# Fitting an antibody to a DUF2283 protein

Our target is a bacterial DUF2283 domain-containing protein: MKVHFDEKLDALYFHLDDSKIVESEEIQPGIIFDFNDQNQVVGIEIIQVRTRIPHANFKKIELEVS

We start from this antibody Fv: VH: QVQLVESGGGLVQPGGSLRLSCAASGFTFSKKLMSWVRQAPGKGLEWVSAISGLAGAPYYADSVKGRFTISRDNSKNTLYLQMNSLRAEDTAVYYCARSLIQSLLVIDFDVWGQGTLVTVSS VL: QSALTQPASVSGSPGQSITISCTGTSSDIGAGDFVSWYQQHPGKAPKLMIYGVDDRPSGVSNRFSGSKSGNTASLTISGLQAGDEADYYCSSGTLGGILAVFGTGTKVEIK

The two are predicted to dock like this:
Amino acid sequence: MKVHFDEKLDALYFHLDDSKIVESEEIQPGIIFDFNDQNQVVGIEIIQVRTRIPHANFKKIELEVS
Amino acid sequence: QVQLVESGGGLVQPGGSLRLSCAASGFTFSKKLMSWVRQAPGKGLEWVSAISGLAGAPYYADSVKGRFTISRDNSKNTLYLQMNSLRAEDTAVYYCARSLIQSLLVIDFDVWGQGTLVTVSS
Amino acid sequence: QSALTQPASVSGSPGQSITISCTGTSSDIGAGDFVSWYQQHPGKAPKLMIYGVDDRPSGVSNRFSGSKSGNTASLTISGLQAGDEADYYCSSGTLGGILAVFGTGTKVEIK
């Protein structure tokens, strides 16, 4: 799983799987799901991130595993 | 039938302004990433600007940033391009284009209009 | 941003196969499966022929096929026909921006 923040575009990408994107849908304003040919979610794209999370620090991401 | 129809092109002097429109029909316009792509006479294709569907987030090529404004009216199924501070190098046919896949990572235009000519000349 | 590099022209005889190259960088063609190809006849809008490197839209002949290796994508047209005479453009999305970068264009000629 890879997380990428594009500062120029103000877009956050979650790459859940390496299989090819064959379809996508903006399910809510600024939230896009990417699907493979088996209709599985392989990516999540979030745009206008600074509007949603003002003051977010994407240089520090904490992952907590229980 | 899926269709895009551009309008608003014409002759304008350098420094002038022009507004392009693109009427969309035959698909759910509000959910589609839409772009403007231009082609100068005898030259290749150049991506100009894009706008996301529901969020309406605009994106611009560096060559037009600060001078052009992309917008959409989802209630009218219409895409717009406001072009200010026009230069001779902006002379081109301007195409309205629909993305097949809505990902910002994948830019693939499956539907195009016939284009509208913008000529910037003294 | 620099355009993707294509040869200015490629020619072939009817019934033969040709291949058009499209060279970019690790930030565009090399970054993922973002490559598309467009056919454009004179005076017409472009038509999508290949997307996702090697997928064909509905209604596009299987004589058109795409591939890539590293930073170079290729379009192959087999069984050349007179209707294939056109300009062909590659394009790619990029990592690090929403930019559709297009290739310089290739004129296909039937001799």

The site takes in the target's strand from Val22 to Gln28, strand residues such as His4, Tyr13 and Glu45, and loop residues including Leu9, Lys20 and Pro29. Numbering is sequential along each chain. Antibody residues are labelled VH or VL, and all others belong to the target.

All structures and binding effects here are computed, and none has been tested experimentally.

## VH L54I and A57H

We begin in CDR-H2, where VH Leu54 rests against Glu26, Gln28 and Pro29, and VH Ala57 touches Gln48. This variant is predicted to bind more tightly and becomes the working design. VH His57 reaches Ile47 and hydrogen-bonds to Gln48, while VH Ile54 keeps a backbone bond to Glu26. Histidine's larger, polar ring plausibly helps, though the substitutions share the credit.

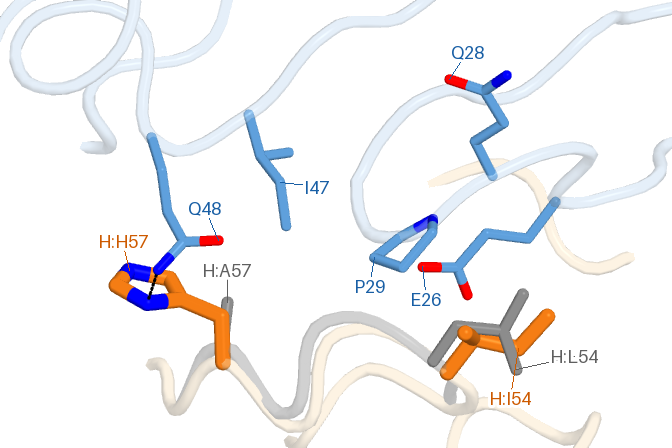
VH L54I and A57H beside Glu26, Pro29, Ile47 and Gln48, with old side chains gray, new ones orange and target residues blue. The close-ups each come from a single predicted structure, whose polar contacts are dashed; some don't hold up in repeat predictions, and the text doesn't count them.

## VH I101T and VL I98F

VH Ile101 lies along Val22, Glu23 and Ser24, while VL Ile98 grazes Leu9. Predicted binding is essentially unchanged, so the working design stays. Both new residues make only faint contact, and VH Gln102 picks up Glu25 and Glu26, perhaps compensating.

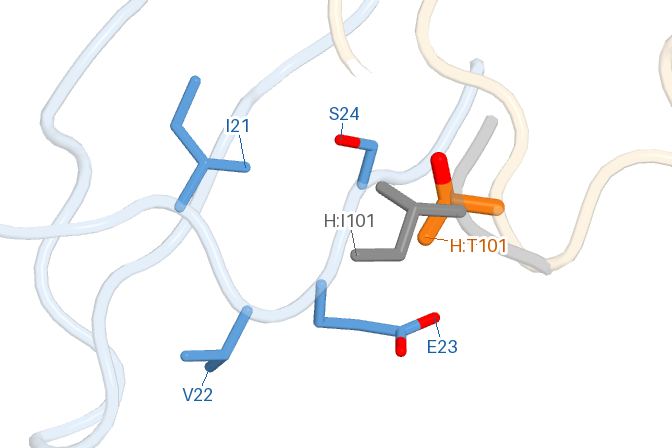
VH I101T near Val22, Glu23 and Ser24.

## VL G96Q and G97A

These CDR-L3 glycines sit by Asp6, with VL Gly97 hydrogen-bonding to it through the backbone. The pair is expected to hurt, and we drop it. VL Gln96 reaches His4, but the Asp6 bond disappears. Added side chains may hinder the loop's close approach.

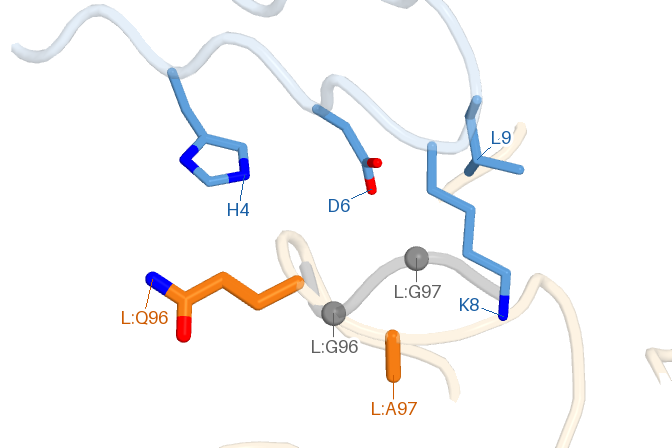
VL G96Q and G97A near His4, Asp6 and Leu9.

## VH I101V and L105V

Here we shorten VH Ile101, along Val22 to Ser24, and VH Leu105, against Tyr13 and Glu45. The variant ranks about level and is not kept. VH Val101 moves to Ile21 and VH Val105 loses steady contact. The antibody shifts, giving VH Lys31 a salt bridge to Glu25 that may offset the losses.

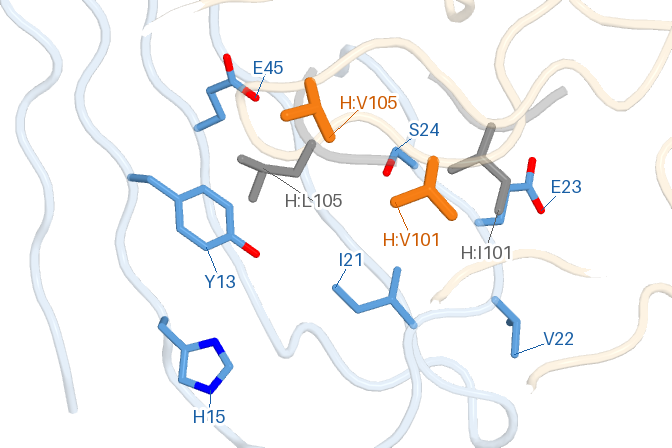
VH I101V and L105V with Tyr13, Ile21, Val22 and Glu45.

## VL G97I and I98F

Now we enlarge both VL Gly97, the partner of Asp6, and VL Ile98, at the edge of Leu9. Predicted binding is far weaker, so neither stays. VL Phe98 meets His4, Leu9 and Ala11, but the Asp6 bond goes, as does VL Leu95's hold on His4. Since VL I98F was tolerated earlier, suspicion falls on the branched isoleucine replacing glycine.

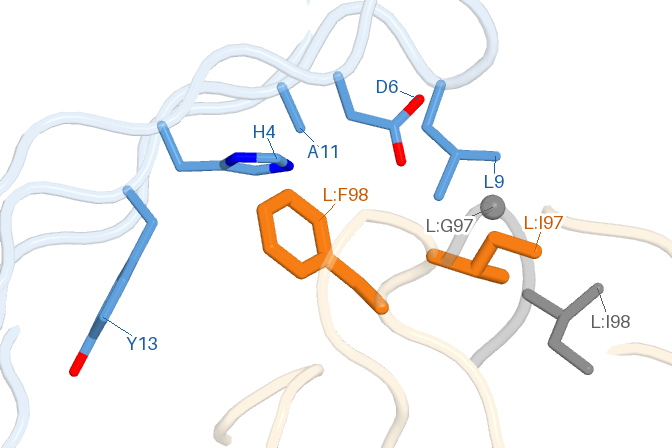
VL G97I and I98F near His4, Asp6, Leu9 and Ala11, with the old binder laid onto the new pose.

## VH A55S and L104I

VH Ala55 touches Pro29 and VH Leu104 touches Ile32; their backbones bond to Glu26 and Glu45, respectively. This variant ranks much worse and is discarded. VH Ser55 adds a hydrogen bond to Glu26, while VH Ile104 loses Ile32. An extra bond need not pay, since a hydroxyl must give up water to form it.

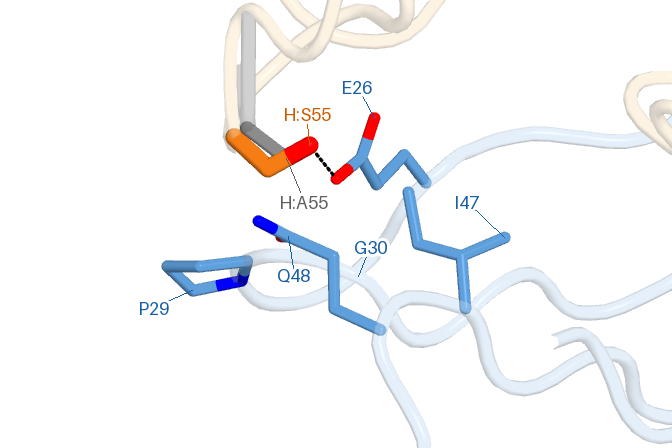
VH A55S beside Glu26 and Pro29.

## VH A55S and VL L95I

The same serine substitution, beside Glu26 and Pro29, now accompanies a change to VL Leu95, which contacts His4 and Tyr13. The pair is predicted to bind much more weakly, and we leave it behind. The extra Glu26 bond returns, but VL Ile95 misses Tyr13. Either substitution could be responsible.

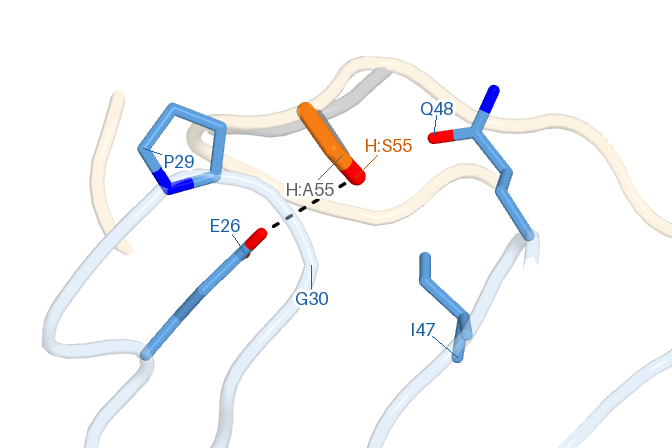
VH A55S with Glu26, Pro29 and Gly30.

## VH L105D and VL D54N

VH Leu105 leans on Tyr13 and Glu45, and VL Asp54 forms a salt bridge with Lys20. The prediction hardly moves, and the working design stands. Neither replacement holds a steady contact. Again the antibody shifts and VH Lys31 finds Glu25, possibly masking the cost.

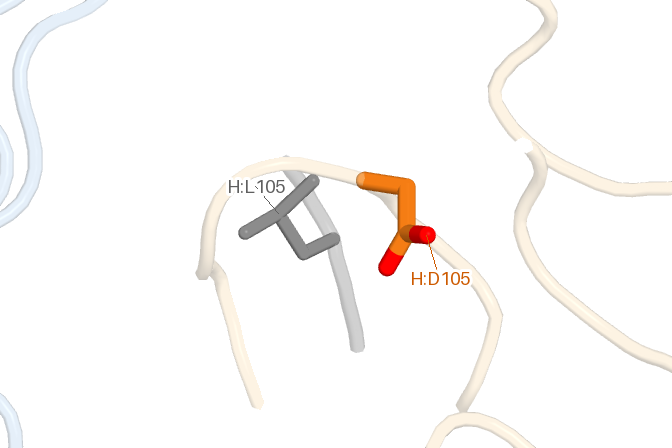
VH L105D, with the old binder laid onto the new pose and no target residue near enough to draw.

## VH L105K and VL I98F

Next, lysine replaces VH Leu105 at Tyr13 and Glu45, and phenylalanine replaces VL Ile98 near Leu9. This variant is predicted to bind worse and is set aside. VH Lys105 keeps Tyr13 but forms no salt bridge with Glu45. VL Leu95 loses His4 and Tyr13, so the cost may lie in disturbing a neighbour.

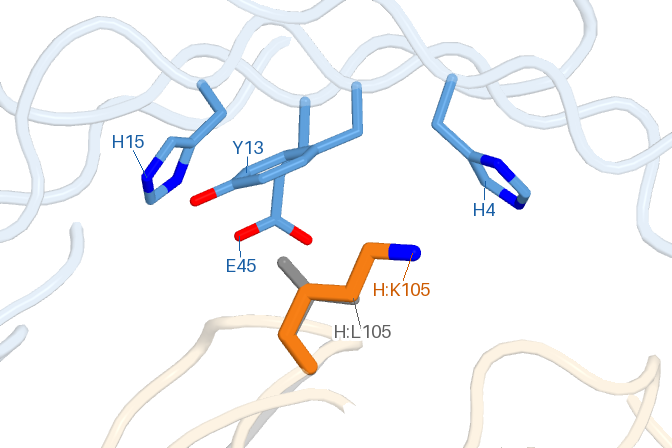
VH L105K near His4, Tyr13 and Glu45.

## VH Q102L and L104K

In CDR-H3, VH Gln102 rests on Ser24, while VH Leu104 touches Ile32 and bonds through its backbone to Glu45. The variant ranks better, and we carry both substitutions forward. VH Leu102 makes a backbone bond to Ser24, and VH Lys104 lies against Tyr13 while keeping the Glu45 bond. The pose shifts, bringing VH Lys31 to Glu25 and Glu26. That shift alone probably isn't the explanation, since similar ones brought no gain.

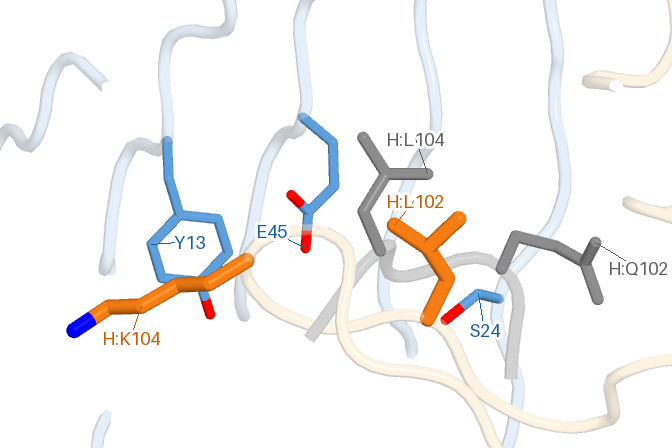
VH Q102L and L104K with Tyr13, Ser24 and Glu45, the old binder laid onto the new pose.

## VH G53F and L102W

VH Gly53 and VH Leu102 make backbone bonds to Glu26 and Ser24, respectively. Aromatics here are expected to hurt badly, and we keep neither. The model cannot place the antibody reliably, so crowding against the strand is only a guess.

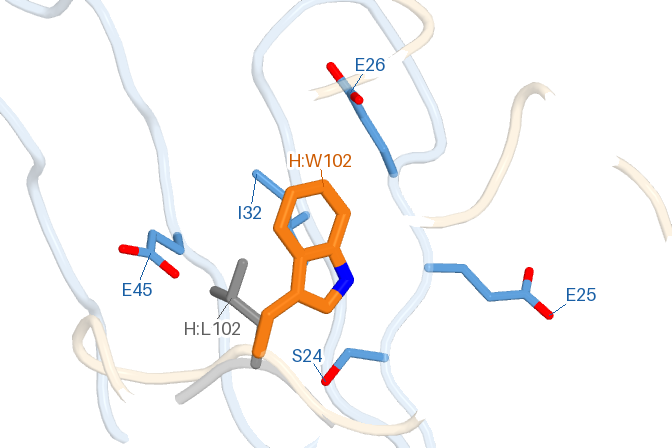
VH L102W near Ser24, Glu26, Ile32 and Glu45.

## VH K32R and H57S

VH Lys32 forms a salt bridge with Glu23 and bonds to Ser24's backbone, while VH His57 contacts Ile47 and Gln48. The variant ranks far worse and is dropped. No dependable binding arrangement emerges, leaving the cause unclear. Arginine preserves the charge but alters its geometry, and serine lacks histidine's reach.

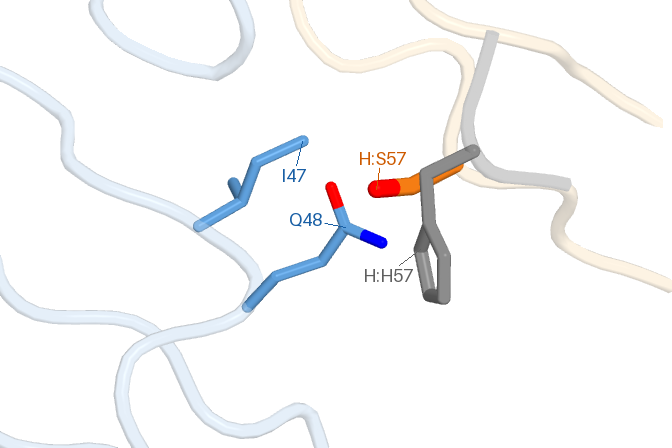
VH H57S near Ile47 and Gln48, with the variant laid onto the earlier design's pose.

## VL G52N and G97A

VL Gly52 bonds through its backbone to Lys20, and VL Gly97 now just brushes Leu9. Predicted binding stays about the same, as does the working design. VL Asn52 trades its bond for a faint touch on Ile21. VL Ala97 still skims Leu9, and may be tolerated because this position no longer has an Asp6 bond to lose.

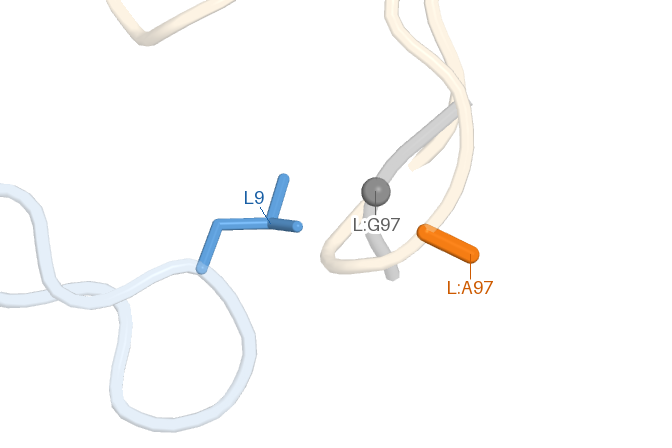
VL G97A beside Leu9.

## VH I101T and S103K

VH Ile101 covers Ile21 and Val22, while VH Ser103 sits loosely among Tyr13, Ile21, Asp34 and Glu45. This pair is predicted to bind more tightly and joins the working design. VH Thr101 adds Glu23, and VH Lys103 settles against Tyr13 and Ile21. Lysine's long hydrocarbon stem probably fills space that serine left open, although its contribution isn't isolated.

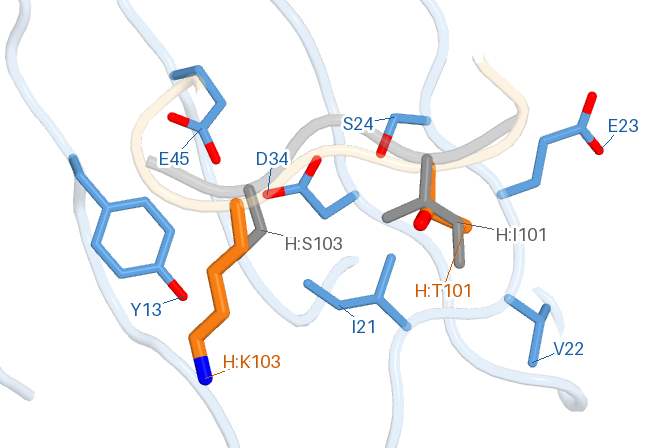
VH I101T and S103K with Tyr13, Ile21, Val22 and Glu23.

## VH A55S and K104I

VH Ala55 still sits at Glu26 and Pro29, and VH Lys104 contacts His4, Tyr13 and Glu45. The variant is predicted to bind far worse and is not kept. VH Ile104 preserves those contacts and VH Ser55 adds its Glu26 bond, while nearby packing on Glu23, Ile27 and Glu45 slips. Every variant with this serine ranks much worse, which implicates it, though it never appears alone.

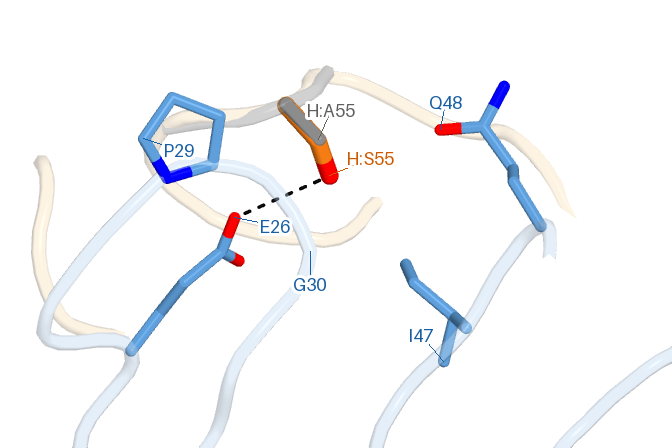
VH A55S next to Glu26 and Pro29.

## What this target wants

The best design carries VH L54I, A57H, I101T, Q102L, S103K and L104K, with VL unchanged. It is predicted to bind far better than the start: VH: QVQLVESGGGLVQPGGSLRLSCAASGFTFSKKLMSWVRQAPGKGLEWVSAISGIAGHPYYADSVKGRFTISRDNSKNTLYLQMNSLRAEDTAVYYCARSLTLKKLVIDFDVWGQGTLVTVSS VL: QSALTQPASVSGSPGQSITISCTGTSSDIGAGDFVSWYQQHPGKAPKLMIYGVDDRPSGVSNRFSGSKSGNTASLTISGLQAGDEADYYCSSGTLGGILAVFGTGTKVEIK

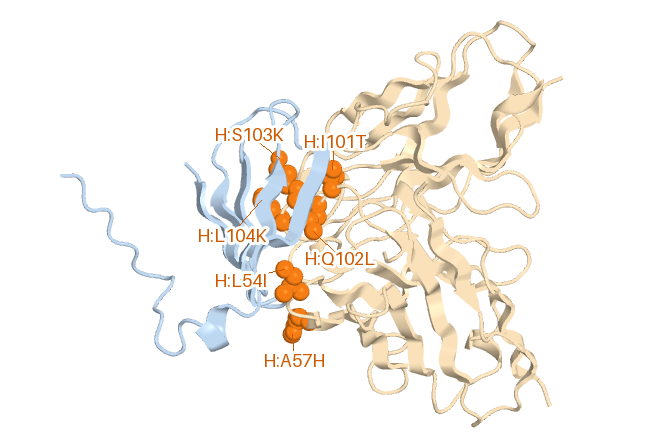
The final complex, with the target pale blue, the binder pale orange and side chains that differ from the start as orange spheres.

The predictions favor backbone hydrogen bonds to Ser24, Glu26 and Glu45, with VH Lys31 and Lys32 meeting the acidic Glu25 and Glu23. In CDR-H2, they favor small VH Gly53 and Ala55, hydrophobic VH Ile54 over Pro29, and VH His57 reaching Ile47 and Gln48.

In CDR-H3, the preferred combination has compact VH Thr101 along the strand, VH Leu102 against Ile32, and VH Lys103 and Lys104 packing on Tyr13 without forming salt bridges. On the light chain, it keeps VL Gly96 at Asp6, a small residue at VL 97, and VL Asp54 and Asp55 beside Lys20.

The predictions argue against serine at VH 55, bulk at VL 97, paired aromatics at VH 53 and 102, and changing VH Lys32 and His57 together. Because the substitutions come in pairs, each single-position preference remains an inference.